# Editing a nanobody against a stress-response A/B barrel protein

Our target is a stress-response A/B barrel domain-containing protein from Gammaproteobacteria, possibly just one domain of it, with this sequence: MFKRIVLLKSPDAAAVSTLLQELHAFPGQVPGLVAVEVIADSGERSLGFDQGFILTFTDESVLPGWREHPLHAGFRPRLRALCQMLIFDYPHPAPAHQKEDHYAYV

Our binder is a nanobody, and it starts out like this: QVQLVESGGGLVQSGDSLRLSCTASGRVSSIALYGWYRQAPGKRRELVADINSFGFIDYADSVKGRFTISRDNTKDTVYLQMNSLKPEDTAVYYCNALVGDGWTEYWGKGTQVTVSS

The two are predicted to dock like this:
């Protein structure tokens, strides 16, 4: 799998919160988008990046189709109008190599 | 309700600089986001850079460190400073504006940038 974390900084937190609710409808409409998670910082160390979301894709090859998808095309400009963004992309951890147990119970 | 006019394109050599300008008219106070896009022959239009009304900027990875977007609110003008131009930067460059009132997009007619090797 492939994951995208987006962290958002905005002077208009309510507008951002409202916009992010649209993401919940995207799984099942965007090919290869498996899951959406809308997140909010519960701490004080986010440097003003207090809201965000996590996208889970089947694999990285989905990203060009996502970039060109009508839902993305409508969503991204509105998000950019409201926010500064940090984007962190990573492959969902490759399946861990199966390790044989060495009798470790600790 | 918003018109965008690009200027500053041309033919240059690899390594040269160009500065594109986009002047907005009409309901310019409603513009929430300015963008520069480009389209090379046979390719899809791609984002180059955008700047919102709070001054937050985003760049395509392919232009980071070489291109700079800026705006002058007294002239309703957004700029794209293009340094260290490469042949792969050859494209028609389009100005885009997103109006926050109803989220309508407006596009300029584009300006040609050609970078010879």
């Amino acid at each position: 799998m492939f994951k995208r974390i987006v962290l958002l900084k905005s002077p208009d937190a309510a507008a951002v919160s409202t916009l992010l609710q649209e993401l919940h409808a995207f799984p099942g409409q965007v090919p290869g988008l498996v899951a959406v998670e809308v997140i909010a910082d519960s701490g004080e160390r986010s440097l003003g990046f207090d809201q965000g979301f996590i996208l889970t894709f089947t694999d990285e090859s989905v990203l060009p189709g996502w970039r060109e998808h009508p839902l993305h095309a409508g969503f991204r400009p509105r998000l950019r109008a409201l926010c500064q963004m940090l984007i962190f992309d990573y492959p969902h951890p490759a399946p861990a190599h199966q390790k044989e147990d060495h009798y470790a119970y600790v | 309700q918003v018109q965008l006019v690009e200027s500053g394109g041309g033919l240059v050599q690899s390594g040269d600089s160009l500065r594109l300008s986009c002047t907005a008219s009409g309901r310019v106070s409603s513009i929430a986001l300015y963008g520069w896009y480009r389209q090379a022959p046979g390719k899809r239009r791609e984002l180059v850079a955008d700047i919102n009304s709070f001054g937050f900027i985003d760049y395509a990875d392919s232009v980071k460190g070489r291109f700079t977007i800026s705006r002058d609110n007294t002239k309703d003008t957004v700029y794209l400073q293009m340094n260290s131009l490469k042949p792969e930067d050859t494209a028609v460059y389009y100005c885009n504006a997103l109006v926050g009132d109803g989220w309508t997009e407006y596009w300029g007619k584009g300006t040609q940038v050609t970078v010879s090797s």

Every structure here is a model, and every verdict on binding is computed from that model rather than measured. Numbering runs sequentially along each chain and follows no antibody scheme.

## The site

Picture a helical stretch of the target running from R76 to L82, leading through C83 into a strand at Q84. It combines positively charged arginines with the nonpolar surface of P77, A81 and L82. The target's P11 lies on a neighbouring loop.

From the nanobody's CDR1, L33 rests on the target's P77, R80 and A81. In CDR2, D50 forms salt bridges with R76 and R80, D58 pairs with R76, and N52 hydrogen-bonds to the backbone of R80 and C83. The binder's F54 and F56 cover the region around the end of the helix, while L98 and W103 of CDR3 lie against R78 and its neighbours. Off to the side, framework residue R44 pairs with the target's E68.

At each step, a script edits the best design so far, and we compare the result with that design.

## CDR2 and its neighbouring loops

We begin with F54W/F56Y, which is predicted to be about neutral for binding. The binder's W54 meets the target's P11 and L82, just as the phenylalanine does. Y56 keeps the backbone hydrogen bond to R80 and the contact with Q84, though it lets go of C83. Aromatic rings replace aromatic rings and find no new partners, which may be why so little changes. We stay with the starting design.

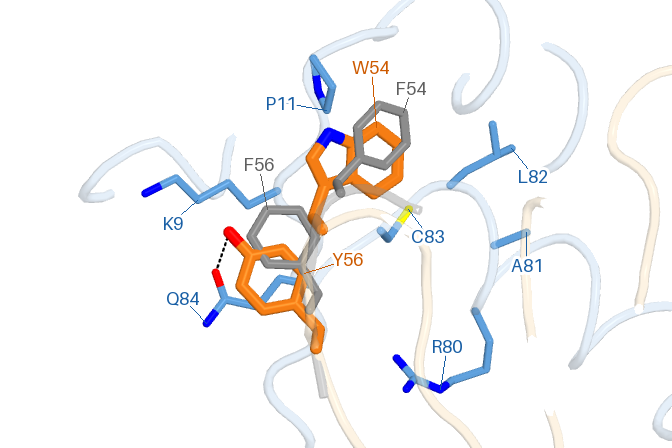
F54W and F56Y near the target's P11 and R80 to Q84, with old side chains in gray, new ones in orange and target residues in blue. Each close-up shows one of several predicted models, with close polar atoms joined by dashes; the text goes by what most predictions agree on, which may be fewer bonds.

The D50Q/W103D change seems to hurt predicted binding badly. The model can no longer place the nanobody with any confidence, so we have no new contacts to read. We do know what is removed: the negative charge facing the target's R76 and R80, and a large ring lying on R78 and A81. Either loss could matter, and this step cannot separate them.

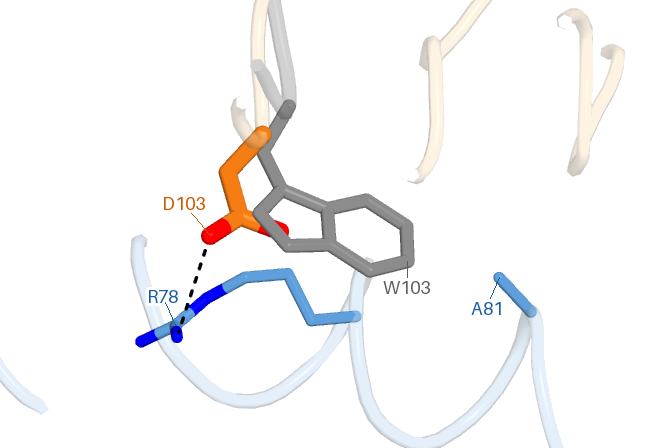
The W103D edit, with the target's R78 and A81.

The next change is S29P/I57T, and its predicted effect is a tighter hold on the target. The binder's position 29, in CDR1, has no lasting contact as serine or proline, and position 57, in CDR2, only grazes the target's R80 either way. Nearby, F56 even loses its contact with C83, so the contacts don't explain the gain. Proline might stiffen its loop, but we cannot credit either edit alone. We carry both forward.

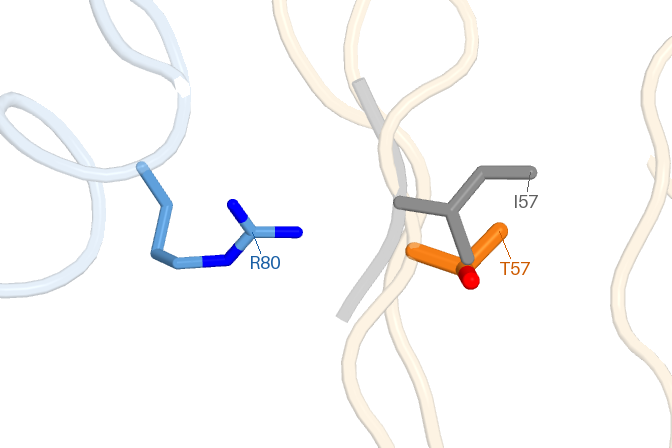
The I57T edit, with the target's R80.

## CDR1 and CDR3 along the helix

In the model, it seems that the L33Y variant binds less strongly than the best design so far. Tyrosine touches the same target residues as leucine: P77, R80 and A81. Around it, though, things shift. The binder's A32 gains contact with A81, N52 trades packing on A81 for R80, F54 trades P11 for C83, and R44 loses its salt bridge to E68. Perhaps the larger ring fits only by nudging the whole nanobody. We keep leucine.

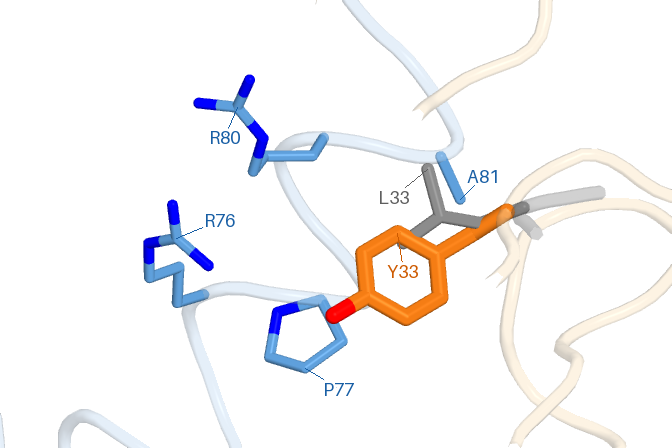
The L33Y edit, with the target's R76, P77, R80 and A81.

Predicted binding after W103A is weaker. In the best design so far, this CDR3 tryptophan spreads over the target's R78, A81 and L82, whereas alanine reaches none of them reliably. The binder's A32 and F54 pick up contacts, but N52 slips off A81 and the R44 salt bridge goes. The likely lesson is that this patch needs covering, and a methyl group is too small for the job.

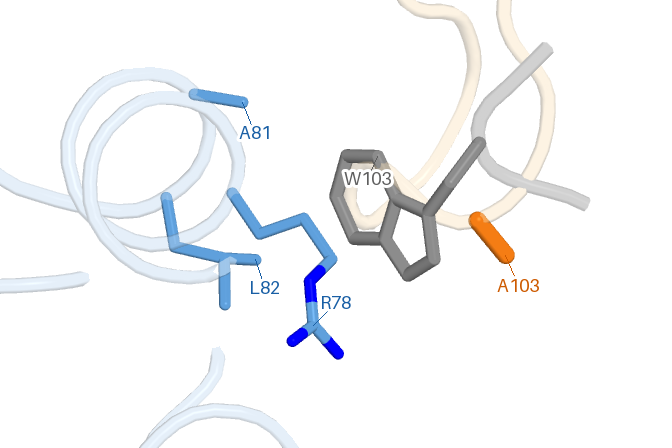
The W103A edit, with the target's R78, A81 and L82.

Think of G100R as a predicted upgrade to binding. Glycine at this CDR3 position has no side chain and no steady partner. Arginine reaches the target's D12, on the loop beside P11, and forms a salt bridge while also lying against L82. The binder's D58 gains contact with R80 as well. Arginine plausibly suits this spot because it has both a hydrocarbon stem for the leucine and a positive tip for the aspartate. R100 joins the best design so far.

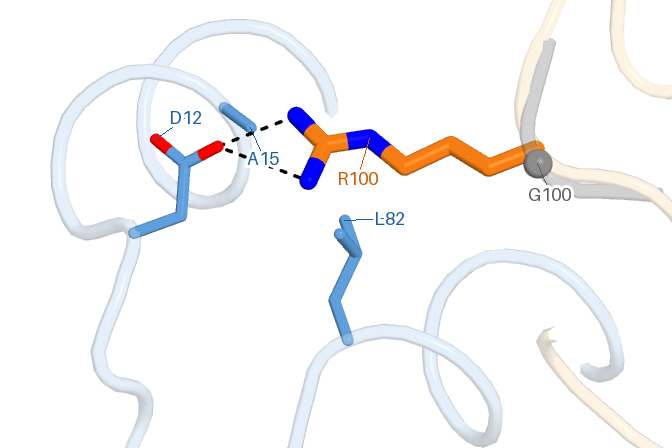
The G100R edit, with the target's D12, A15 and L82.

Next door, V99T is a large loss for predicted binding. The binder's valine has no steady contact with the target, and threonine merely brushes A81. The larger changes are elsewhere: R100 loses its salt bridge to D12, N52 and D58 lose some packing, and A32 and F54 gain some. Threonine is nearly the same shape as valine but is polar, so one reading is that valine's nonpolar side chain helps hold CDR3 in position. We keep it.

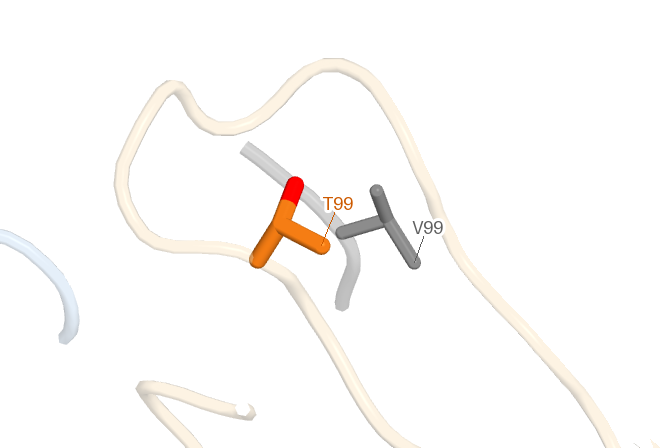
The V99T edit, with no target residue close enough to be drawn.

## The nonpolar contacts of CDR2 and CDR3

The F54M change seems to help predicted binding. The binder's phenylalanine sits on the target's P11 and L82, while methionine keeps P11 and touches C83 in place of L82. Methionine is still hydrophobic, but it is flexible and may settle between the loop and the end of the helix more easily than a rigid ring. M54 goes forward.

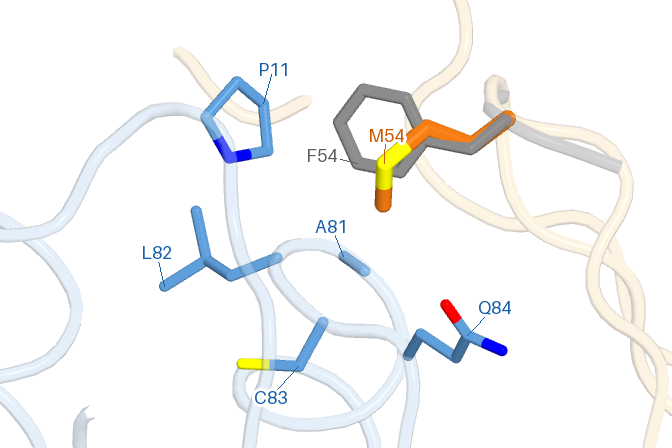
The F54M edit, with the target's P11 and A81 to Q84.

Now the change is W103F, and the modelled hold on the target is looser. Phenylalanine still meets the target's R78 and L82, but it misses A81, and the binder's N52 loses its packing there too. Taken with the alanine result, this suggests that the patch calls for the full breadth of tryptophan's double ring, so W103 stays.

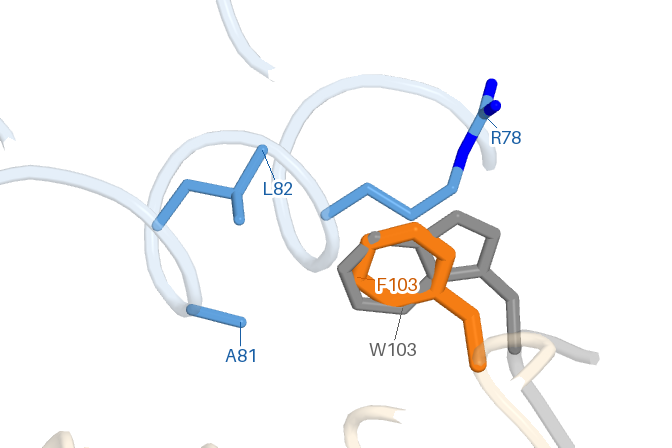
The W103F edit, with the target's R78, A81 and L82.

It seems that the L98E variant binds far less strongly, in the model, than the best design so far. The binder's leucine lies against the target's P77 and R78. You might expect glutamate to pair with that arginine, but no salt bridge appears and only the P77 contact remains. Neighbours suffer too: L33 loses A81, R100 loses L82, and W103 loses R78. This part of the target apparently serves as a nonpolar surface, where a partly buried charge would be costly.

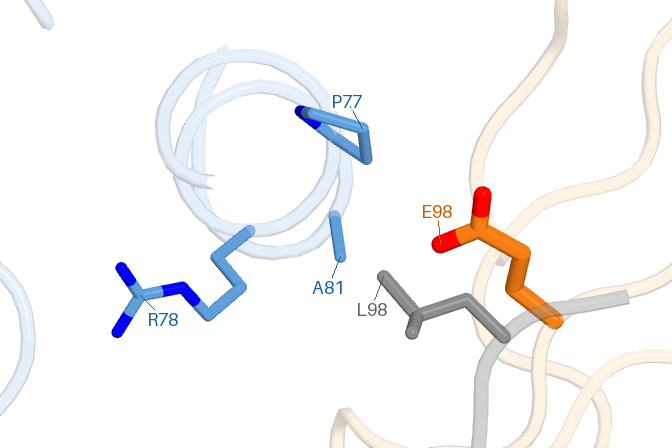
The L98E edit, with the target's P77, R78 and A81.

## Around the target's R76 and R80

Predicted binding after A32S/D58G is weaker. The binder's position 32, in CDR1, only skims the target's A81 as either alanine or serine. At position 58, glycine gives up the salt bridge to R76 and is left with a faint contact to R80. The lost charge pair is the more obvious suspect, although the edits come together and serine may contribute. Neither is kept.

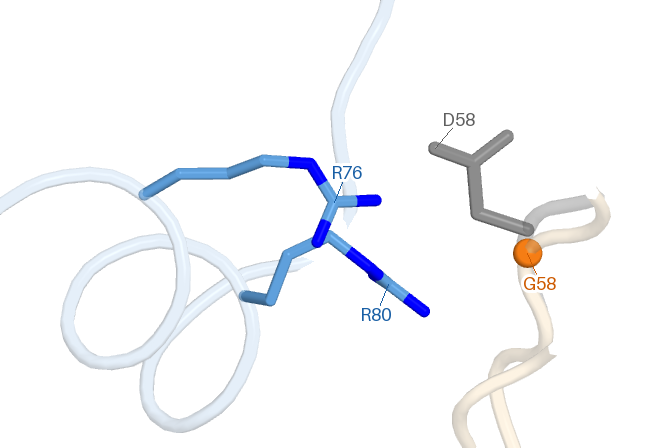
The D58G edit, with the target's R76 and R80.

Think of L33S/R100S as a major downgrade to predicted binding. The binder's S33 retains the target's A81 but falls short of P77 and R80, and S100 loses both the D12 salt bridge and the L82 contact. A new backbone hydrogen bond from the binder's T57 to R80 does not make up the difference. Serine is probably too short for either job, though we cannot divide the cost between them.

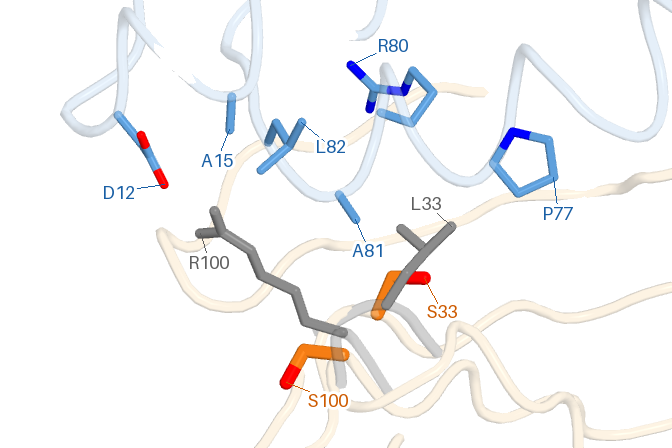
The L33S and R100S edits, with the target's D12, A15, P77, R80, A81 and L82.

L33F is a large predicted loss for binding. Phenylalanine stays on the target's P77 and R80 but loses A81. Both aromatic replacements therefore fall behind leucine, which suggests that a compact, branched side chain fits this face of the helix better than a flat ring. The contacts don't fully explain the size of this drop.

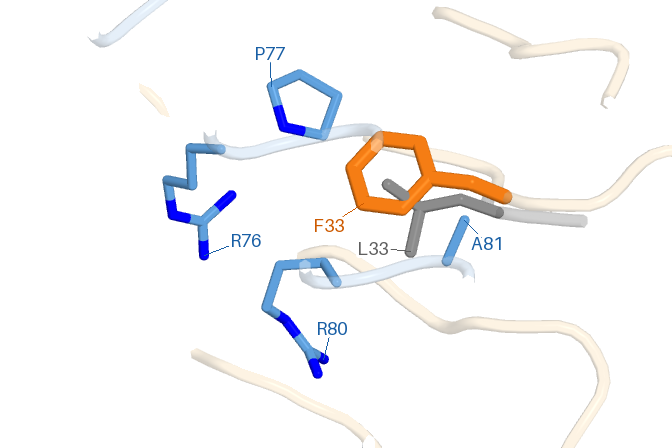
The L33F edit, with the target's R76, P77, R80 and A81.

The M54F/T57I change, which restores two starting residues in CDR2, seems to hurt predicted binding. F54 returns to the target's P11 and L82 and gives up C83, while position 57 remains at the fringe of R80. That agrees with the earlier gain from methionine alone, but it cannot tell us what threonine contributes. We keep M54 and T57.

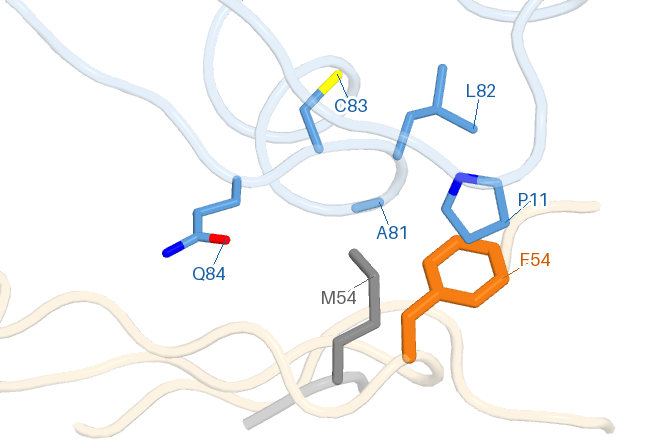
The M54F edit, with the target's P11 and A81 to Q84.

Take the change D50E/I51V: its predicted effect is a looser hold. The binder's E50 preserves the salt bridges to the target's R76 and R80 and adds packing against R80. Valine loses isoleucine's slight touch on R80, and the binder's F56 loses its backbone hydrogen bond to that same residue. The longer acid or the smaller neighbour may shift CDR2. Either way, keeping the charge pairs is not enough here.

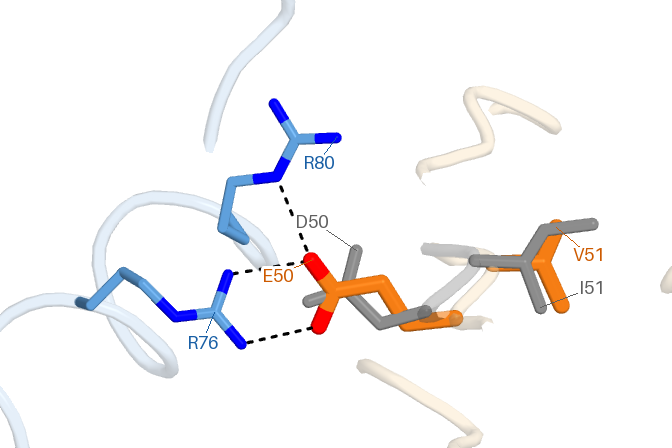
The D50E and I51V edits, with the target's R76 and R80.

It seems from the prediction that the N52Y variant binds far less strongly than the best design so far. No dependable binding arrangement emerges. The binder's asparagine hydrogen-bonds to the backbone of the target's R80 and C83 and tucks against A81. A small amide is well suited to the exposed backbone at the end of a helix, and tyrosine is probably too bulky to take its place.

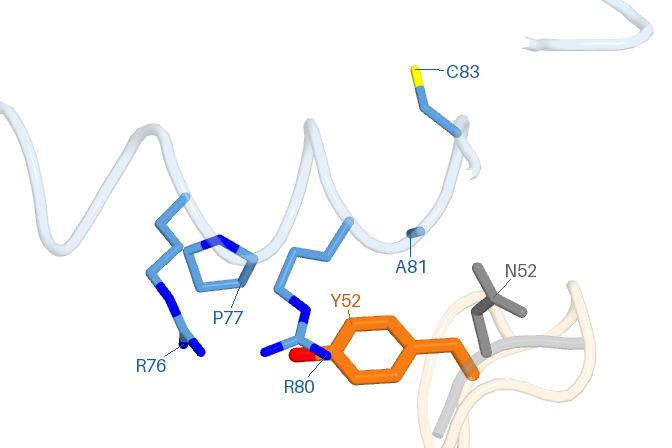
The N52Y edit, with the target's R76, P77, R80, A81 and C83.

## The whole interface

The best design overall carries S29P/F54M/I57T/G100R. Its interface is modelled with confidence, and it is predicted to bind far better than the starting nanobody.

Here is its sequence: QVQLVESGGGLVQSGDSLRLSCTASGRVPSIALYGWYRQAPGKRRELVADINSMGFTDYADSVKGRFTISRDNTKDTVYLQMNSLKPEDTAVYYCNALVRDGWTEYWGKGTQVTVSS

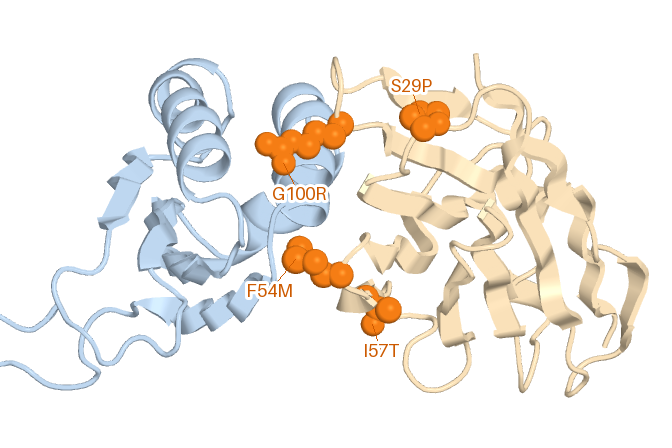
The final complex, with the target in pale blue, the binder in pale orange and the side chains that differ from the start as orange spheres.

So what does this target want? Along its helix, the predictions favor closely fitted hydrophobic side chains: leucine at binder position 33 for P77, R80 and A81, leucine at 98 for P77 and R78, and tryptophan at 103 for R78, A81 and L82. At the end of the helix, they favor the small amide of N52 against the target's backbone, and a flexible methionine at 54 against P11 and C83.

They also favor charges in particular places. The binder's R100 reaches the target's D12 while covering L82. Its D50 and D58 face the target's R76, with D50 also pairing with R80, although the evidence for these aspartates comes from paired edits. Away from the contacts, the predictions support keeping V99, and they support P29 and T57 as a pair.

They warn against aromatic rings at binder positions 33 and 52, a smaller side chain at 103, and even the mildly polar threonine at 99. And they warn against glutamate at 98, where the target's nearby R78 appears to be more useful as a surface to lie against than as a charge to pair with.